# Side-chain replacements in a nanobody against a Francisella acyl-CoA thioesterase

The target was an acyl-CoA thioesterase from Francisella.

Target sequence: MYSKKVNIDPKHIDCQNILDNIHYPYYYELVRHEHFAGFGKTVEELTEQGINAVLLDEHIKFKKPITAGEVEITNKFTRLSKVKFVADQEIKVDGKVVSTNRCEITCIPAQGGRPFFPEYLESFIEY

Starting nanobody, numbered sequentially along the chain: QVQLVESGGGLVQSGDSLRLSCTASGRTLRPFGMGWYRQAPGKRRELVADILILGTERYADSVKGRFTISRDNTKDTVYLQMNSLKPEDTAVYYCNAFYLSRWQSYWGKGTQVTVSS

In silico complex, binder last:
């Protein structure tokens, strides 16, 4: 299970002293993109090569509030179909899950065309 | 706009070490990734190493075990420690910084590293 420790930026904490819901996608994205980059190419490098990684949907659940401090964010990629994969993510505080996220993702040629799954990802993102 | 200020290049002998540094300034958002590319005469610019905001490091195969990248997020500064330099490492080294929210990358002016035998 891929996992990173992340410090919550105090500017993202609201007047109720908790992480504002609008910033959860940012923290999930940091960890998801960092995990993905470890497969050899960043999302930016794929775009330069004419391949757009496209987020099709994202479903965040807010289970417990997050105060300032350090959290743990996990990410697991799983291949869903010939053309789609998913990211399942959790935010943990003191080992307890306080939020979850599920994203569906595909790749599309930048000049247009059908969704596809890049071959180099087959050894990293499995069914 | 983002400015990248590089330092640490020079002329060294085979087997020597150099340390490059690069500082990004001009934006309040921290770069998602910072690193180094190099270009030798007649060759394409290639990734040498980069480091992401959460600490994931990437290295070109040709430098693994010899070069070490690190980052000081409080100063938006990236360092490349280059050990056991070879004549094949001779190139102009360009600092690169990129951001998630705009998918923009920025480049330094480059610093020459020359390794003689």
């Amino acid at each position: 299970m891929y996992s990173k420790k992340v410090n919550i930026d105090p500017k993202h904490i609201d007047c109720q002293n908790i992480l504002d819901n609008i910033h959860y996608p940012y923290y999930y994205e940091l960890v998801r993109h960092e995990h993905f980059a470890g497969f050899g190419k960043t999302v930016e490098e794929l775009t330069e090569q004419g391949i757009n990684a496209v987020l099709l949907d994202e479903h965040i659940k807010f289970k417990k509030p997050i105060t300032a401090g350090e959290v743990e964010i996990t990410n697991k990629f799983t291949r869903l179909s010939k053309v789609k994969f998913v990211a399942d993510q959790e935010i943990k505080v003191d080992g307890k899950v306080v939020s979850t996220n599920r994203c569906e993702i595909t790749c599309i040629p930048a000049q247009g065309g059908r969704p596809f799954f890049p071959e180099y990802l087959e050894s990293f993102i499995e069914y | 706009q983002v400015q990248l200020v590089e330092s640490g290049g020079g002329l060294v002998q085979s087997g020597d070490s150099l340390r490059l540094s690069c500082t990004a300034s001009g934006r309040t958002l921290r770069p998602f990734g910072m690193g180094w590319y190099r270009q030798a005469p007649g060759k394409r610019r290639e990734l040498v190493a980069d480091i992401l905001i959460l600490g994931t490091e990437r290295y070109a195969d040709s430098v693994k075990g010899r070069f070490t990248i690190s980052r000081d997020n409080t100063k938006d500064t990236v360092y490349l420690q280059m050990n056991s330099l070879k004549p094949e490492d001779t190139a102009v080294y360009y600092c690169n910084a990129f951001y998630l929210s705009r998918w923009q990358s920025y480049w330094g002016k480059g610093t020459q590293v020359t390794v003689s035998s």

Every structure and effect reported here came from computational prediction, and none was measured.

## Design 1: I53P and F98L

The first design combined I53P in CDR2 with F98L in CDR3. Binder I53 had only grazed target L30 and E34, while F98 had rested against target E44. Per the model, the pair probably lowered affinity, and the starting design was kept. No reliable binding pose emerged. Proline may have distorted the loop, or leucine may have covered E44 less well than a ring.

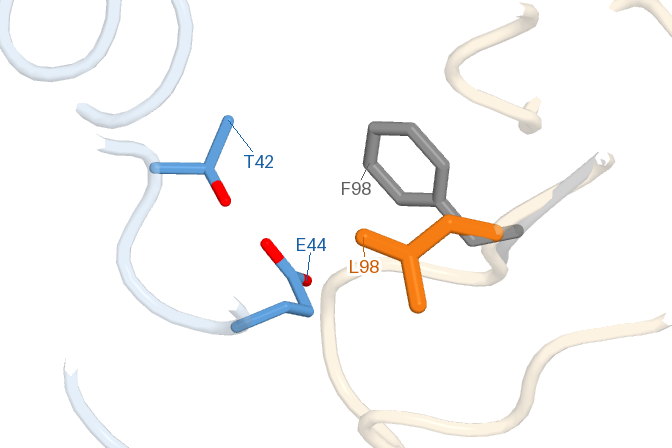
F98L overlaid on the earlier pose near target T42 and E44, with the old side chain gray, the new one orange and target residues blue. These views use one predicted model apiece and draw its polar contacts as dashes; the text goes by what most predictions agree on, which may be fewer bonds.

## Design 2: F98N and L100Y

Two changes were made to the binder: F98N, at the contact with target E44, and L100Y, where leucine had lain against target E29 and H33. The predicted outcome was a decline in binding, and neither was retained. The complex could not be modelled with confidence. Both designs lacking F98 had fared worse, hinting that its ring mattered, although neither isolated it.

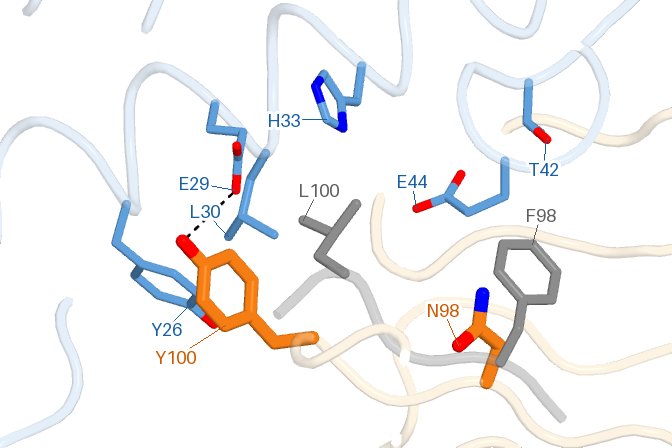
L100Y and F98N with target Y26, E29, L30, H33, T42 and E44.

## Design 3: L52F and W103R

L52F replaced a binder leucine that touched target E34, and W103R a tryptophan that brushed target T47. What the pair did to predicted binding was strengthen it greatly, making this the best design so far. F52 kept the E34 contact and also reached target A37 and T42, whereas R103 only skimmed target E44. The ring may have filled space that leucine left open, and arginine may have suited the acidic surroundings, but their contributions could not be separated.

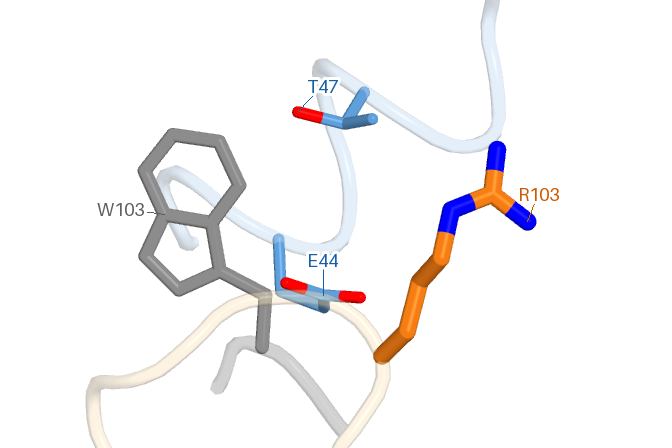
W103R with target E44 and T47.

## Design 4: L54M and R102G

This design carried L54M and R102G. Binder L54 had nestled among target K4, V6, L30, V31 and E34, with backbone hydrogen bonds to K4 and E34; binder R102 had no lasting contact. Incorporating both was predicted to reduce affinity sharply, so they were dropped. With no dependable pose, contacts could not explain the loss. Methionine preserved hydrophobic character, so glycine may have been responsible, by loosening CDR3 or removing a positive charge.

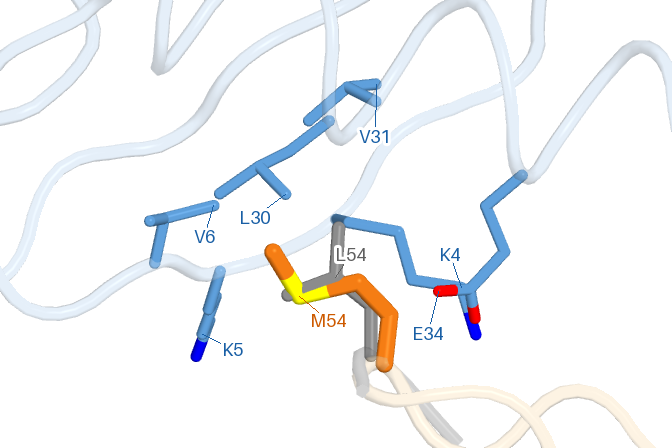
L54M with target K4, K5, V6, L30, V31 and E34.

## Design 5: F32I and L54Y

L54Y altered the same leucine, alongside F32I in CDR1, where phenylalanine had met target L30, H33 and E34. Evaluated computationally, the pair helped binding and was carried forward. I32 kept L30 and H33 but lost E34, while Y54 preserved both backbone hydrogen bonds and all of the leucine's partners except V31. Elsewhere, binder L100 reached target Y26, and R103 formed salt bridges with target E29 and E44. The gain may therefore have come from a better seating of CDR3.

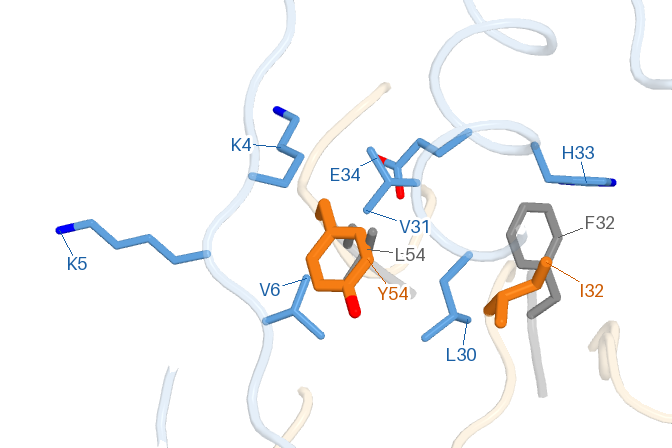
L54Y and F32I with target K4, K5, V6, L30, V31, H33 and E34.

## Design 6: L29H and Y54E

L29H changed a binder residue in light contact with target D9, H12 and Y26, and Y54E removed the ring lying against target K4, V6, L30 and E34. According to the model, affinity probably fell steeply, and the best design so far stood. No convincing pose was found. Glutamate would have brought a negative charge close to target E34 and its hydrophobic neighbours, a plausible source of the loss.

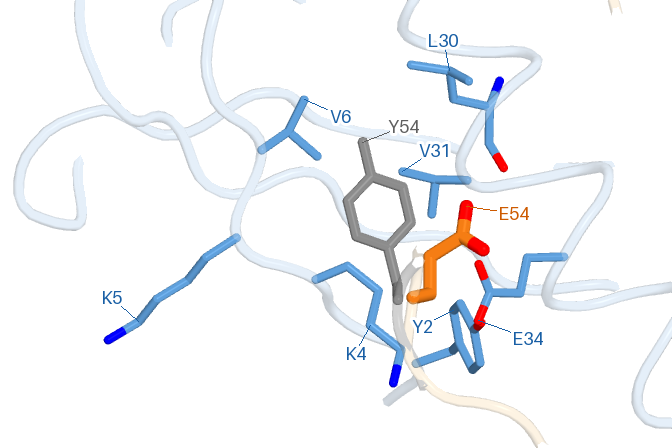
Y54E overlaid on the earlier pose, with target Y2, K4, K5, V6, L30, V31 and E34.

## Design 7: Y54E and R103H

The binder received Y54E again, now with R103H, which replaced the arginine bridging target E29 and E44. The computed result was a large decline in binding, and the design was set aside. Its placement on the target was uncertain. Besides the possible repulsion at position 54, histidine, being shorter and mostly uncharged, was unlikely to sustain the two salt bridges.

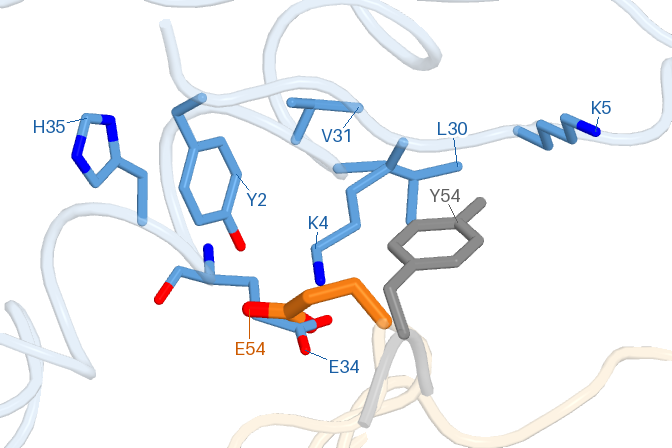
Y54E superimposed on the earlier pose, with target Y2, K4, K5, L30, V31, E34 and H35.

## Design 8: G33A and I53L

G33A added a methyl group at a binder position with no stable target contact, and I53L reshaped a side chain that grazed target E34. Their effect on modelled binding was to strengthen it, and both entered the best design so far. A33 still made no stable contact, and L53 still only grazed E34. Binder L29 settled against target D9, while L100 lost target H33. These contacts did not clearly explain the gain, which may have reflected altered loop shape.

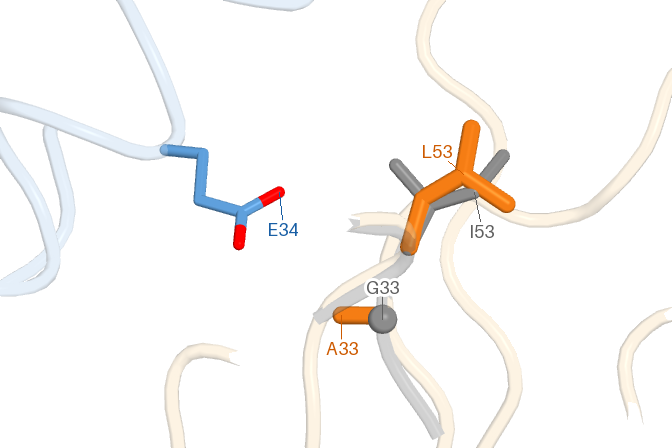
I53L and G33A with target E34.

## Design 9: F52H and Y54E

F52H replaced the binder ring spanning target E34, A37 and T42, and Y54E the tyrosine that now lay against target K4, V6 and E34. Incorporating them was expected to reduce affinity greatly, and neither was kept. The prediction gave no trustworthy pose. Y54E had now accompanied a large loss with three different partners, strongly suggesting that an acid did not suit this site.

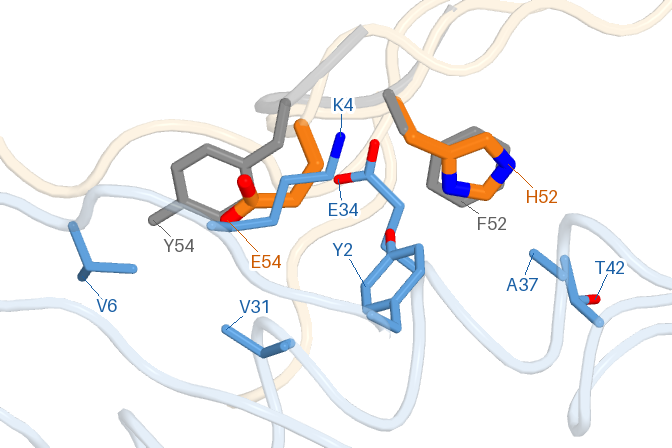
Y54E and F52H overlaid on the earlier pose, with target Y2, K4, V6, V31, E34, A37 and T42.

## Design 10: Y54L and L100A

Y54L returned that tyrosine to the original leucine, while L100A shortened the binder side chain covering target Y26, E29 and L30. On evaluation, the pair hurt predicted binding badly and was discarded. L54 recovered its original contacts, binder L53 met target L30, and binder S105 hydrogen-bonded to target E44. However, A100 reached only E29, R103 lost both salt bridges, and binder L29 lost its packing against target D9. Since L54 remained well seated, the truncation at position 100 was the likelier cause.

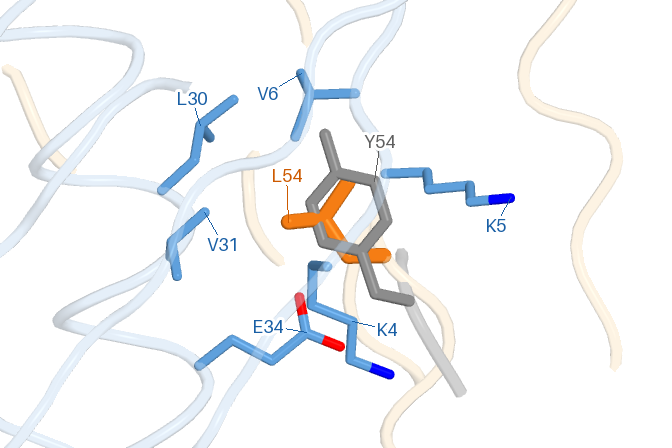
Y54L with target K4, K5, V6, L30, V31 and E34.

## Design 11: F52M and R103H

F52M removed the binder's ring from target E34, A37 and T42, and R103H removed its arginine from between target E29 and E44. Per the model, these replacements probably lowered affinity by a wide margin, and they were not adopted. No pose could be assigned reliably. A flexible methionine may have substituted poorly for the flat ring, although losing the salt bridges could alone have sufficed.

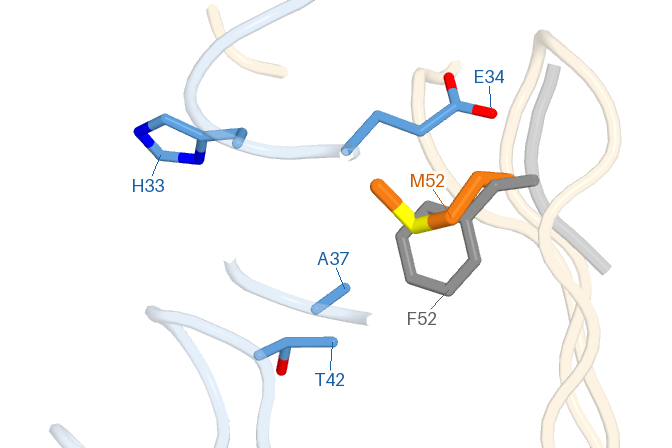
F52M with target H33, E34, A37 and T42.

## Design 12: F52Y and L100M

Two changes were made to the binder: F52Y added a hydroxyl to the same ring, and L100M replaced the leucine against target Y26, E29 and L30. The predicted outcome was a large decline in binding, leaving the best design so far unchanged. Y52 gained target H33 but lost T42, and M100 added H33 to the leucine's contacts, while binder I32 lost it. Crowding around H33 or the cost of burying a hydroxyl may have outweighed the new contacts.

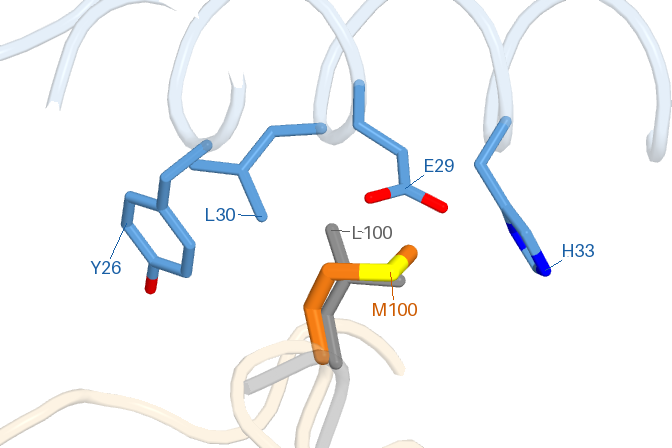
L100M with target Y26, E29, L30 and H33.

## Design 13: T28K and L53K

T28K and L53K placed lysines where binder T28 had rested on target K11 and L53 had brushed target E34. What they did to predicted binding was weaken it severely, and both were dropped. The binding geometry remained unresolved. Binder K28 may have been repelled by K11, or position 53 may have needed a hydrophobic residue to support CDR2, despite the nearby acid.

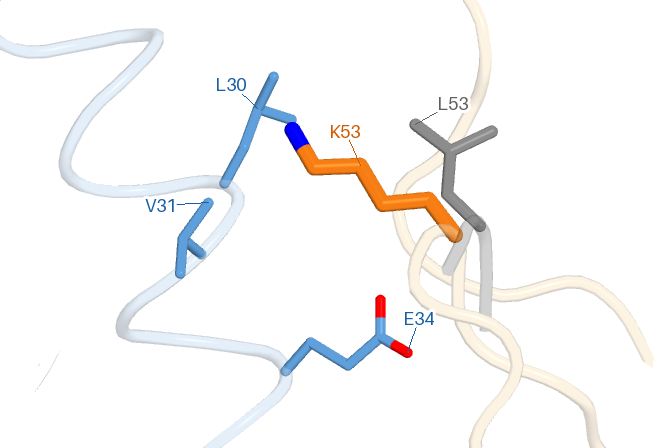
L53K overlaid on the earlier pose, with target L30, V31 and E34.

## Design 14: T28D and Y54M

T28D replaced the binder threonine beside target K11, and Y54M the tyrosine against target K4, V6 and E34. Incorporating the pair was predicted to boost affinity, and it became the best design so far. D28 touched K11 only lightly, with no salt bridge. M54 kept both backbone hydrogen bonds and exchanged V6 for target L30 and V31, while binder L53 also settled against L30. Better hydrophobic packing, longer-range attraction to K11, or both may have contributed. The result also cast further suspicion on R102G in design 4.

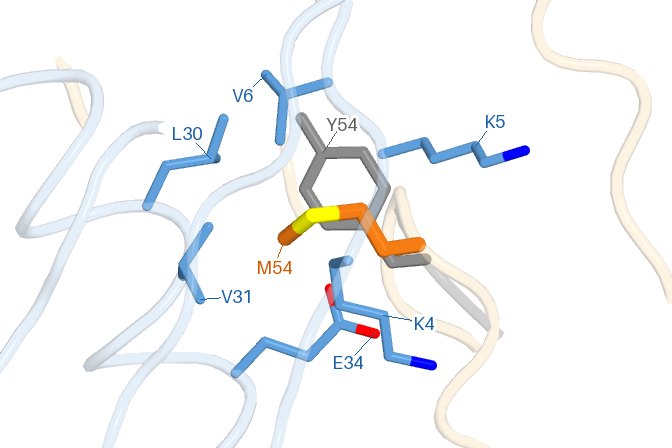
Y54M with target K4, K5, V6, L30, V31 and E34.

## Design 15: R27H and F52A

R27H altered a binder arginine in glancing contact with target K11, and F52A removed the ring against target E34, A37 and T42. Binding was modelled for the pair, which hurt it greatly, and neither was retained. No credible pose was obtained. Alanine probably left a gap, consistent with the losses in every other design that replaced F52.

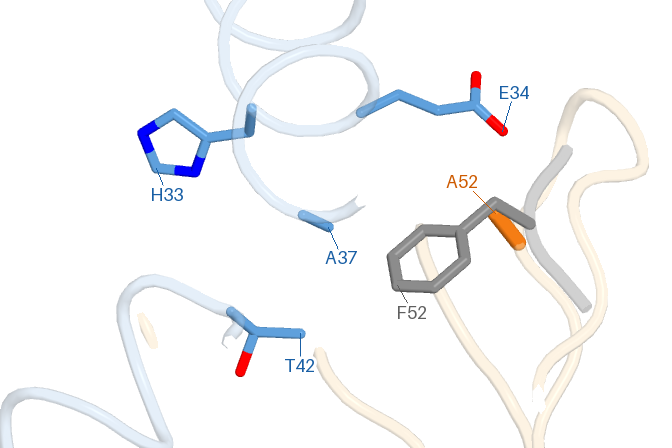
F52A with target H33, E34, A37 and T42.

## Design 16: R30F and R103L

R30F and R103L replaced two binder arginines, the first skimming target Y26 and the second paired with target E29 and E44. The model indicated that affinity was probably much lower, and the design was not kept. Its pose was uncertain. Leucine could form no salt bridges, so the loss matched those seen with R103H, although R30F may have contributed.

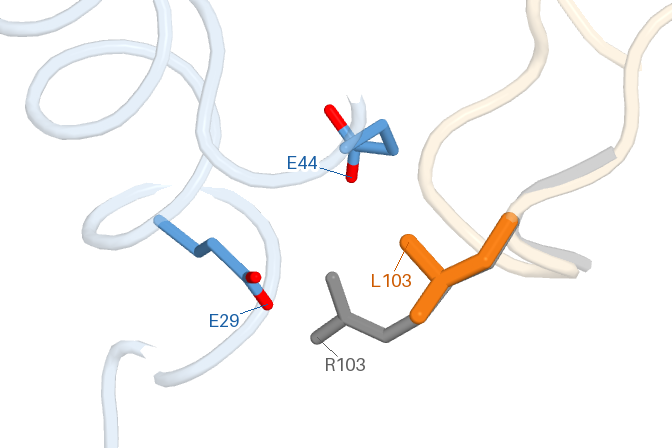
R103L overlaid on the earlier pose, with target E29 and E44.

## The final design and the target's preferences

Design 14 was the best overall, with far stronger predicted binding than the starting nanobody. It carried T28D, F32I, G33A, L52F, I53L, L54M and W103R.

Final sequence: QVQLVESGGGLVQSGDSLRLSCTASGRDLRPIAMGWYRQAPGKRRELVADIFLMGTERYADSVKGRFTISRDNTKDTVYLQMNSLKPEDTAVYYCNAFYLSRRQSYWGKGTQVTVSS

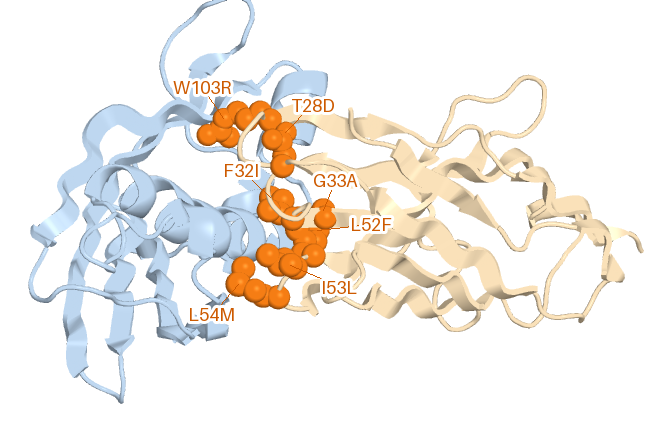
The final complex, with the target pale blue, the binder pale orange and side chains that differ from the start as orange spheres.

The predictions favored an interface built around target E34, held by backbone hydrogen bonds involving binder M54, G55 and T56 and a further hydrogen bond from T56. Beside it, they favored phenylalanine at binder position 52 and a sizeable, largely hydrophobic residue at 54, where leucine, tyrosine and methionine were all accommodated. Binder R58 added a salt bridge to target E45 and a hydrogen bond to the backbone of target G40.

In CDR3, the preferred residues were F98 against target E44, L100 across target Y26, E29 and L30, and R103 bridging target E29 and E44. Aliphatic binder residues completed the surface: L29 against target D9, H12 and Y26, I32 against target L30 and H33, and L53 against target L30.

The predictions disfavored designs with glutamate at 54, proline or lysine at 53, lysine at 28 or glycine at 102, and those that replaced F52, F98, L100 or R103. Because replacements always came in pairs, each preference remained an inference. Together they pointed to closely fitted hydrophobic side chains against the target's helical surface, flanked by arginines that met its glutamates.